Nanobody edits against a transmembrane protein

The target was a transmembrane protein, possibly a single domain of it, with the sequence: MPDTSCNPLDILDFWWTAGPQSWFKRDPHFDAIIRDRFSGCMEAALSGRLDAWADTPHGALALLLLLDQFPRNVFRDDARAFAGDARAQAIAAKAVDAGFDRAFPKDGRTFFYLPFEHAEDMAQQERAVDLFRRLGDQTYYHYALVHMDVIRRFGRFPHRNAVLGRASTAAEKAYLDDGGFGA

The starting nanobody (VHH), numbered sequentially along its chain, was: QVQLVESGGGLVQAGGSLTLSCVASGRTRSLFATGWFRQAPGKEREFVAAIFRLTGLTNYADSVKGRFTISRDDAKNTVYLQMNSLKPEETAVYYCAAAKGGYLLDGPDWYDYWGQGTQVTVSS

The two are predicted to dock like this:
């Protein structure tokens, strides 16, 4: 079980001290820090033991990082990167409906919306595109449009197929071979 | 990998126009975005414009909005920068850069590939 050292403010302080220049790079050193410091918290989040954190804006944001972002840093090229996605989607939906994202500046709001963008589901993709359009950042909006187009075409992300043990269709393979998203 | 070659630089009078080209070769299907930066003598390299390969969305530095247009020709693997109403302070070496991904594409750190640069000189 996680102890009292697992708390939302430590996660948020770590993430915002690292900053945007670190968040989306493949960086083995940064990934190792996350693994060494937060693997216990991440496991607790994945098992639902931290769900009460979702009752406050800062707790929800920290929980979404543990479920949606940290697994992607720790489990590169591994199906476990996606293990938190369903829980993150549910928590993000509730948090956004409650207006928790509005407690933060733009770069904090992003992490409430990314779980929708990561969903292999068209309705959640449409929600992500609308939220990122309103956010007003052209790069995040571009990524949202790209993700939604992939789900519109294929119903899933072909770049995940190998890691998830899913056979690619001919159309999906052609898309990846032509330099499609995630290729 | 990817190689970028700029062309179209030169001398132009203030108020004039110039078109820069950036031809990409190699594994260009892996590119996410292509952009232009510029560097005046003694100054830091600054963002000018970028275009996203898959959506065609564009981003511009505030100082060039409405005067510069970034565009692309996918058949030629070429990105263009149309520069209108040029000012003397826009004299600089202009660099083409390309990124395989990233979120801070108005800064140079996310760009993986760089051209050699082309000189643009705007006379009074």
């Amino acid at each position: 079980m996680p102890d009292t050292s697992c708390n939302p403010l430590d996660i948020l302080d770590f993430w915002w001290t690292a900053g945007p220049q670190s968040w989306f790079k493949r960086d083995p050193h940064f990934d190792a820090i996350i693994r060494d410091r937060f693997s216990g918290c991440m496991e607790a989040a994945l098992s639902g033991r931290l769900d009460a954190w979702a009752d406050t804006p800062h707790g929800a944001l920290a929980l979404l990082l543990l479920l949606d972002q940290f697994p992607r840093n720790v489990f590169r090229d591994d199906a476990r990167a996606f293990a938190g996605d369903a829980r993150a989607q549910a928590i993000a939906a509730k948090a956004v409906d409650a207006g928790f994202d509005r407690a933060f500046p733009k770069d904090g709001r992003t992490f409430f919306y990314l779980p929708f963008e990561h969903a292999e589901d068209m309705a959640q993709q449409e929600r992500a595109v609308d939220l990122f359009r309103r956010l007003g950042d052209q790069t995040y909006y571009h990524y949202a449009l790209v993700h939604m187009d992939v789900i519109r075409r294929f119903g899933r992300f072909p770049h995940r197929n190998a890691v998830l043990g899913r056979a690619s269709t001919a159309a999906e393979k052609a898309y990846l071979d032509d330099g499609g998203f995630g290729a | 990998q990817v190689q970028l070659v700029e062309s179209g630089g030169g001398l132009v009078q203030a108020g004039g126009s110039l078109t820069l080209s950036c031809v990409a070769s190699g594994r260009t299907r892996s590119l996410f975005a292509t952009g232009w930066f510029r560097q005046a003598p003694g100054k830091e390299r600054e963002f000018v414009a970028a275009i996203f390969r898959l959506t065609g969305l564009t981003n511009y530095a505030d100082s060039v909005k409405g005067r510069f247009t970034i565009s692309r020709d996918d058949a030629k693997n070429t990105v263009y920068l149309q520069m209108n109403s040029l000012k003397p302070e826009e004299t600089a070496v202009y660099y083409c850069a390309a990124a395989k991904g990233g979120y801070l594409l108005d800064g140079p750190d996310w760009y993986d590939y760089w051209g050699q640069g082309t000189q643009v000189t705007v006379s009074s």

All structures were predicted, and every binding outcome was computed from them rather than measured.

1. The first design, p.Thr55Met + p.Gly102Glu, was predicted to weaken binding. It placed a long hydrophobic side chain in CDR2 and a negative charge in CDR3. Neither it nor the starting nanobody had a reliable pose, so contacts could not explain the loss. The starting sequence remained the working design.

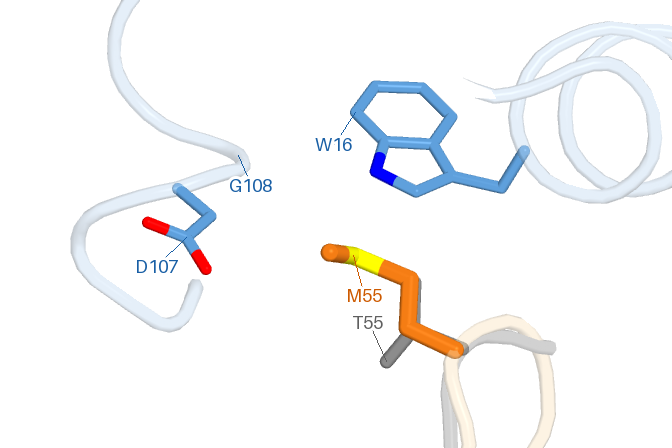
The p.Thr55Met site, with the old binder laid onto the new pose, the old side chain in gray, the new one in orange and target Trp16, Asp107 and Gly108 in blue. In every panel, a dashed line is a polar contact in that particular model; a bond that most other predictions lack is treated as absent in the text.

2. In CDR2, p.Leu54Phe was predicted to be neutral. An aromatic ring replaced a branched aliphatic group and kept the position hydrophobic, but the binder's placement stayed uncertain. The edit was not retained.

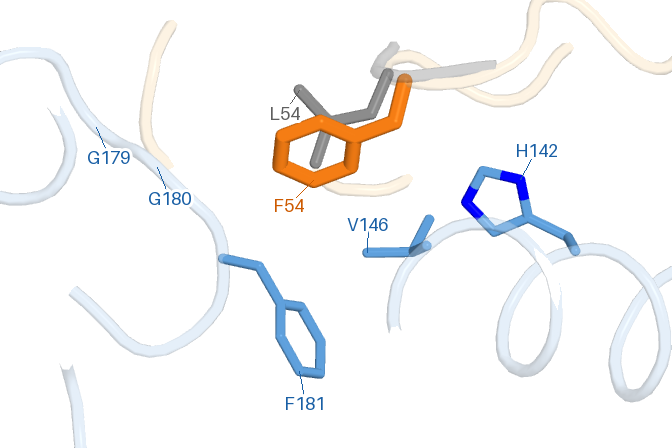
The p.Leu54Phe edit with target His142, Val146 and Phe181.

3. The calculation disfavored p.Phe52Met, which exchanged a rigid CDR2 ring for a flexible thioether chain. With no dependable pose for either sequence, the loss could not be traced to a contact. The working design kept Phe52.

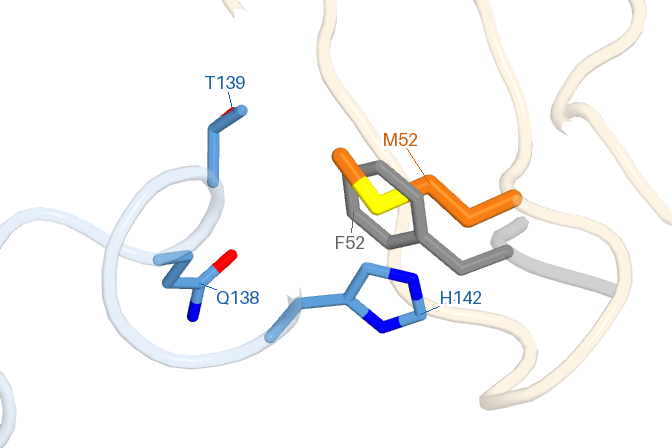
The p.Phe52Met edit with target Gln138, Thr139 and His142.

4. On its own, p.Gly102Met gave a predicted loss. Both designs that gave this CDR3 position a side chain had thus fared worse, perhaps because the loop needed the small size or backbone freedom of glycine. The pose was again too uncertain to test that idea, and Gly102 stayed.

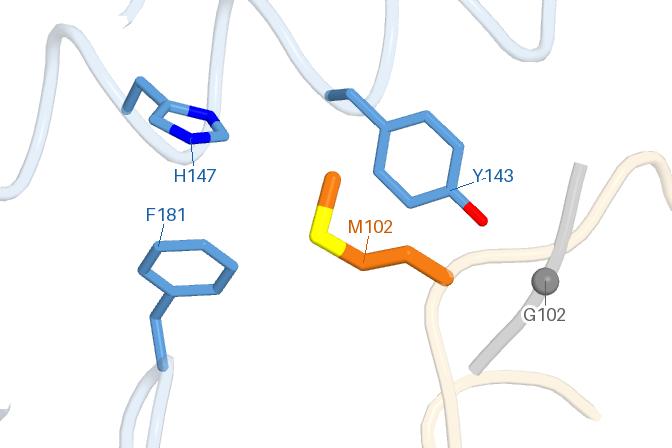
The p.Gly102Met edit with target Tyr143, His147 and Phe181.

5. The CDR1 edit p.Phe32His was predicted to strengthen binding. For the first time, the nanobody settled into a credible pose, in which His32 rested against the target's helical residues His142 and Tyr143 and formed a hydrogen bond with Tyr143. Histidine retains a flat ring but adds nitrogens that can donate or accept hydrogen bonds, which probably suited these polar aromatic partners better than phenylalanine did. This became the working design.

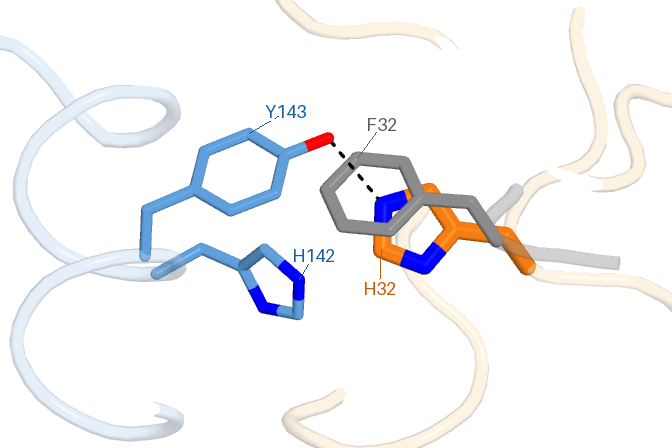
The p.Phe32His edit with target His142 and Tyr143.

6. The pair p.Leu31Ile + p.His32Asp, both in CDR1, brought a predicted gain. Position 31 had no persistent contact with the target as either leucine or isoleucine. Asp32 kept the packing and the hydrogen bond with target Tyr143, and traded packing on His142 for a hydrogen bond to it. A carboxylate is a natural acceptor for tyrosine and histidine donors.

Elsewhere, binder Asn59 gained a hydrogen bond to target Thr139, while binder Thr58 lost its backbone and side-chain hydrogen bonding to Gln138. The contacts pointed toward Asp32, but the edits were not tested separately, so neither could be credited alone. Both were carried forward.

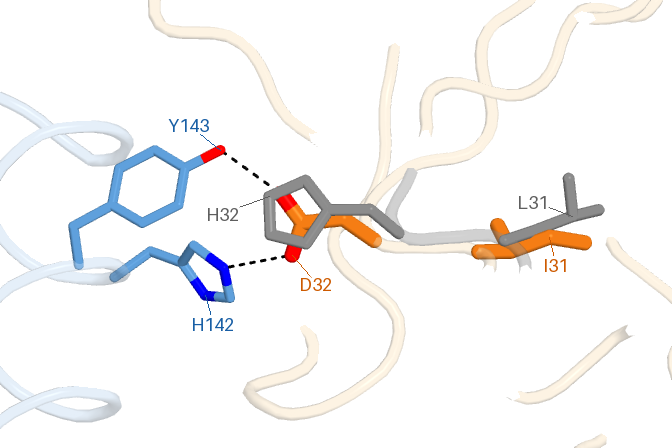
The p.Leu31Ile + p.His32Asp edits with target His142 and Tyr143.

7. The calculation favored p.Gly107Asp in CDR3. Neither the glycine nor the aspartate touched the target consistently in these models, so direct contacts did not account for the gain. A less flexible loop or a longer-range effect of the negative charge might have contributed. Asp107 joined the working design.

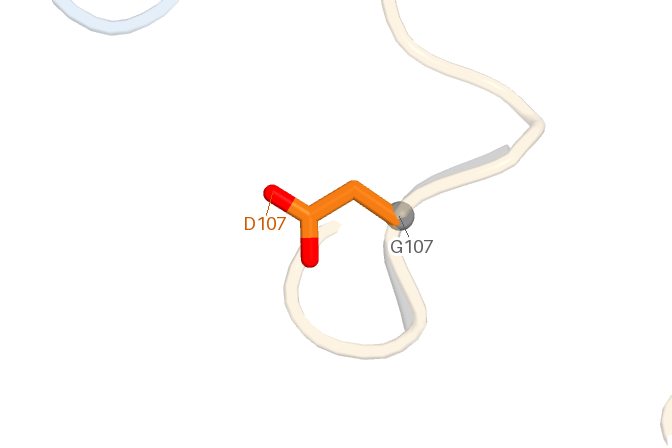
The p.Gly107Asp edit, with no target residue near enough to be drawn.

8. Back in CDR1, p.Asp32Thr was predicted to be deleterious. Asp32 had hydrogen bonded to target His142 and Tyr143 and packed against the tyrosine, whereas Thr32 only grazed them. Polarity alone was apparently insufficient: histidine and aspartate both carry their polar atoms farther from the backbone than threonine does, and both had reached Tyr143. Asp32 was kept.

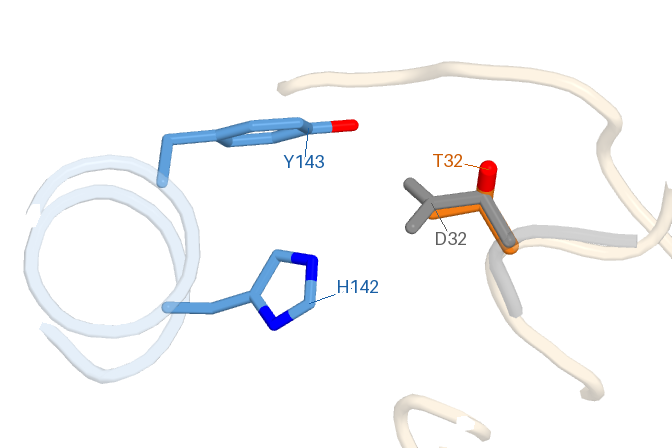
The p.Asp32Thr edit with target His142 and Tyr143.

9. A large predicted loss followed p.Thr55Ile + p.Leu57Asp in CDR2. Thr55 had hydrogen bonded to target His142 and packed against His142 and Leu145. Ile55, which has no hydroxyl, preserved only the packing. Leu57 had lain across target Gln138, Tyr141 and His142, but Asp57 contacted just His142, through packing and a new hydrogen bond.

Binder Asp32 also lost its hydrogen bond to His142. New contacts, a hydrogen bond from binder Arg53 to the backbone of target Gly179 and packing of binder Leu54 on Phe181, did not compensate. Swapping the polar and hydrophobic roles of these positions seemed to fit the helix poorly, although the cost could not be divided between the edits. Both were dropped.

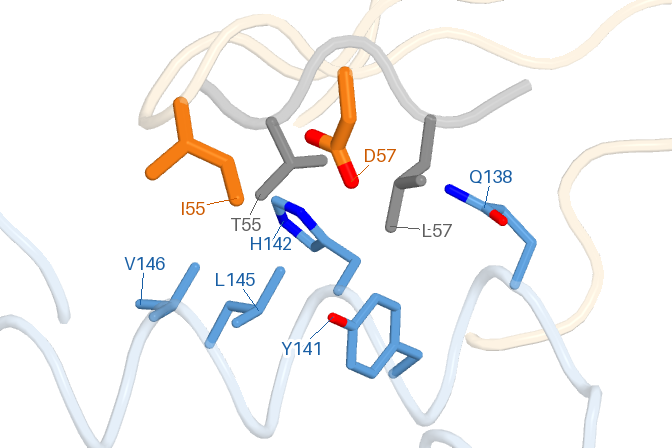
The p.Thr55Ile + p.Leu57Asp edits with target Gln138, Tyr141, His142 and Leu145.

10. The single edit p.Thr55Gln was predicted to weaken binding sharply. Gln55 still packed on target Leu145, but gave up both the hydrogen bond and the packing that threonine had made with His142. Glutamine can form hydrogen bonds, yet its amide sits at the end of a longer chain and was probably misplaced for this partner. The working design was unchanged.

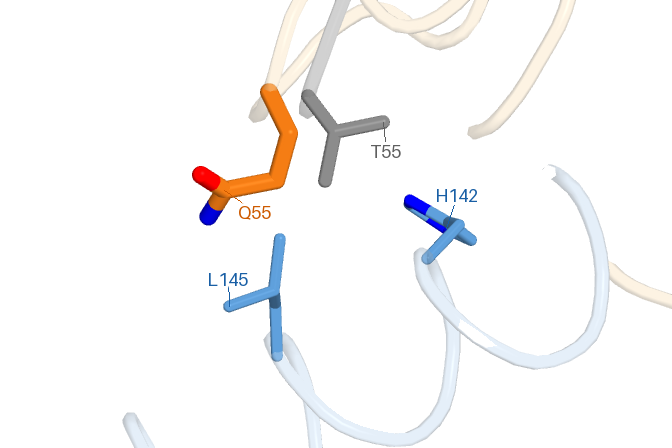
The p.Thr55Gln edit with target His142 and Leu145.

11. At the same position, p.Thr55His was strongly disfavored by the calculation. Where threonine had fitted against target His142 and Leu145, histidine left the complex without a trustworthy pose. Every replacement tried at position 55 was larger than threonine, and none had shown its hydrogen bond to His142. This suggested a tight site suited to a short side chain bearing a hydroxyl, and Thr55 was retained.

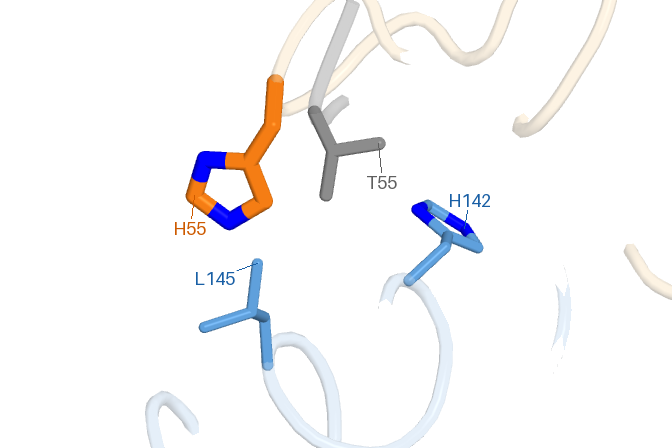
The p.Thr55His edit with target His142 and Leu145.

12. The CDR2 edit p.Phe52Leu produced a large predicted loss. Phe52 had packed against target Thr139 and His142, while Leu52 reached only His142. Its neighbours loosened too: binder Thr55 lost its packing on Leu145, and Leu57 came away from Tyr141 and His142.

CDR1 picked up contacts instead, with Arg27 hydrogen bonding to the backbone of target Leu176, Ser30 packing on Gly179 and Asp32 packing on His142. The broad ring of phenylalanine probably seated CDR2 on the helix in a way that leucine could not, consistent with the earlier result for methionine. The edit was discarded.

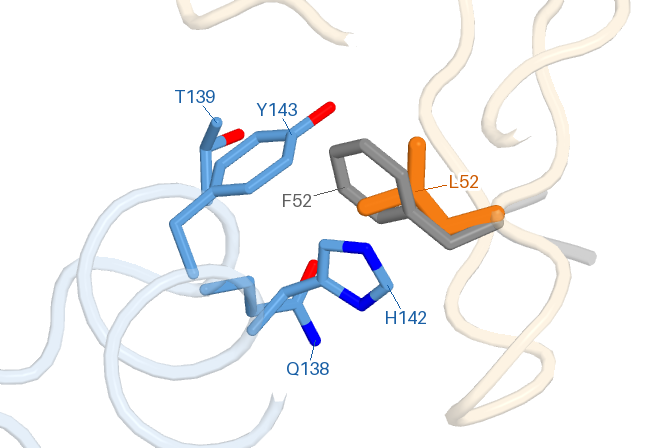
The p.Phe52Leu edit with target Gln138, Thr139, His142 and Tyr143.

13. Also in CDR2, p.Leu57Thr was predicted to be highly deleterious. Leucine had spanned target Gln138, Tyr141 and His142, but the shorter, more polar threonine touched only Gln138. A new hydrogen bond from binder Arg27 to the backbone of target Asp177 did not offset this. Made alone, the edit suggested that position 57 needed enough hydrophobic bulk to cover the two rings. Leu57 stayed.

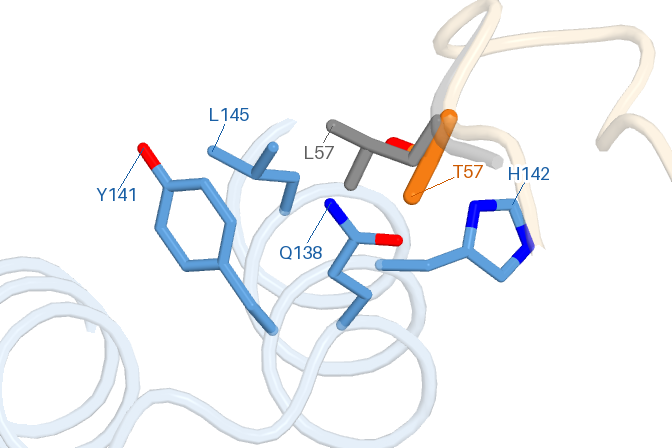
The p.Leu57Thr edit with target Gln138, Tyr141, His142 and Leu145.

14. Together, p.Phe52Asn + p.Leu57Asn were predicted to weaken binding greatly. Small polar amides replaced the side chains that had packed on target Gln138, Thr139, Tyr141 and His142, and no reliable pose remained. Their separate effects were unknown, but the result agreed with a need for hydrophobic packing at both positions. Neither edit was adopted.

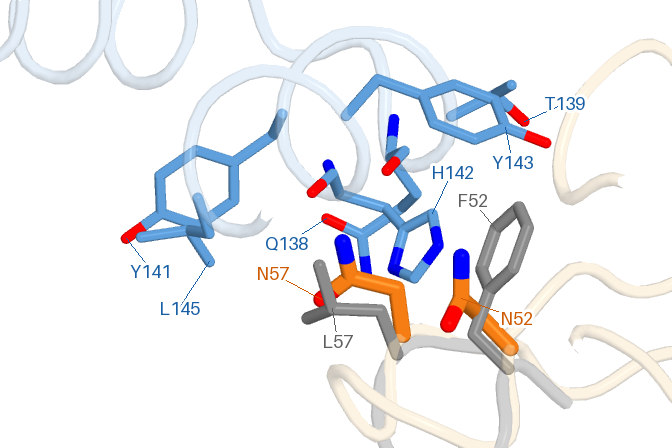
The p.Phe52Asn + p.Leu57Asn variant laid onto the earlier design's pose, with target Gln138, Thr139, Tyr141 and His142.

15. In CDR3, p.Ala99Asn + p.Trp110Phe was predicted to be beneficial. Position 99 made no lasting contact with the target before or after the edit. Phe110 packed against target Phe24 and Lys25, as tryptophan had, so the smaller ring evidently sufficed there. Binder Arg27 gained a hydrogen bond to the backbone of target Asp177, but that bond had also appeared in design 13 and was no guarantee of improvement. The contacts did not clearly explain the gain or assign it to either edit. Both entered the working design.

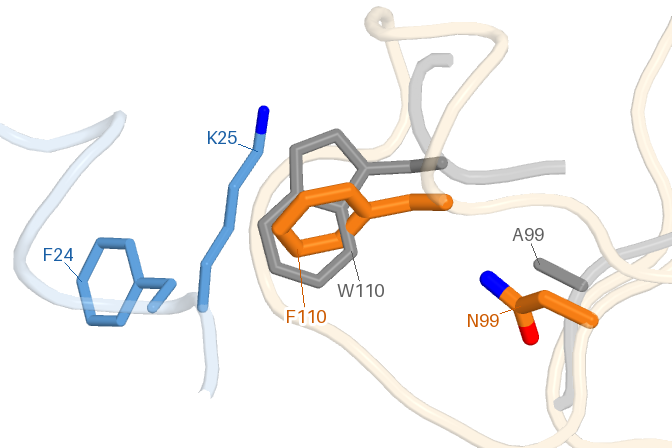
The p.Ala99Asn + p.Trp110Phe edits with target Phe24 and Lys25.

Design 15 was the best overall, with a confidently modelled interface and a large predicted gain over the start. It carried p.Leu31Ile + p.Phe32Asp + p.Ala99Asn + p.Gly107Asp + p.Trp110Phe, giving the sequence: QVQLVESGGGLVQAGGSLTLSCVASGRTRSIDATGWFRQAPGKEREFVAAIFRLTGLTNYADSVKGRFTISRDDAKNTVYLQMNSLKPEETAVYYCAANKGGYLLDDPDFYDYWGQGTQVTVSS

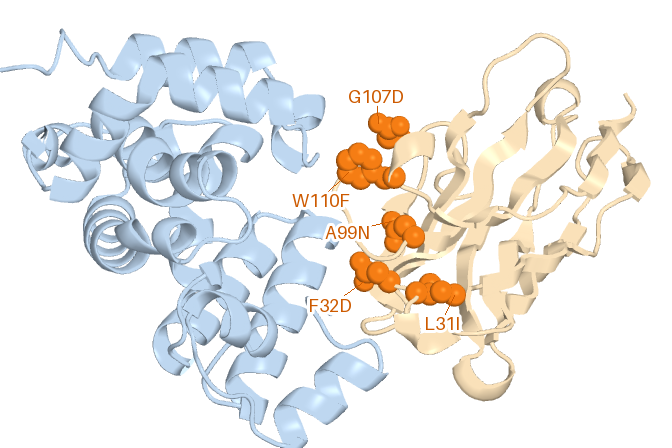
The whole final complex, with the target in pale blue, the binder in pale orange and the side chains that differ from the start as orange spheres.

The predictions favored a binder that gripped the target's helical stretch from Gln138 to Leu145, centred on His142 and Tyr143. This called for a hydrogen-bonding side chain at binder position 32, best supplied by aspartate in these designs, and a small hydroxyl-bearing threonine at 55. Around them, the calculation preferred aromatic Phe52 against target Thr139, His142 and Tyr143, and hydrophobic Leu57 across Gln138, Tyr141 and His142. Hydrogen bonds from binder Asn59 to Thr139 and from Arg27 to the Asp177 backbone supported this core.

In the final model, CDR3 extended the interface to a second patch. The backbone of binder Gly102 hydrogen bonded to target Tyr143, and binder Tyr103 bridged Phe24, Thr139, Tyr140 and Tyr143. Binder Leu104 covered Pro20, Gln21 and Phe24, although neither it nor Tyr103 was ever varied. Phe110 supplied a ring against target Phe24 and Lys25, and Asp107 formed a salt bridge with Lys25 that had not been evident when it was introduced.

The predictions argued against threonine or a return to phenylalanine at 32, non-aromatic residues at 52, larger residues at 55, short polar residues at 57 and, more tentatively, replacing Gly102. New contacts at the edge of the site did not make up for a weakened modelled grip around target His142.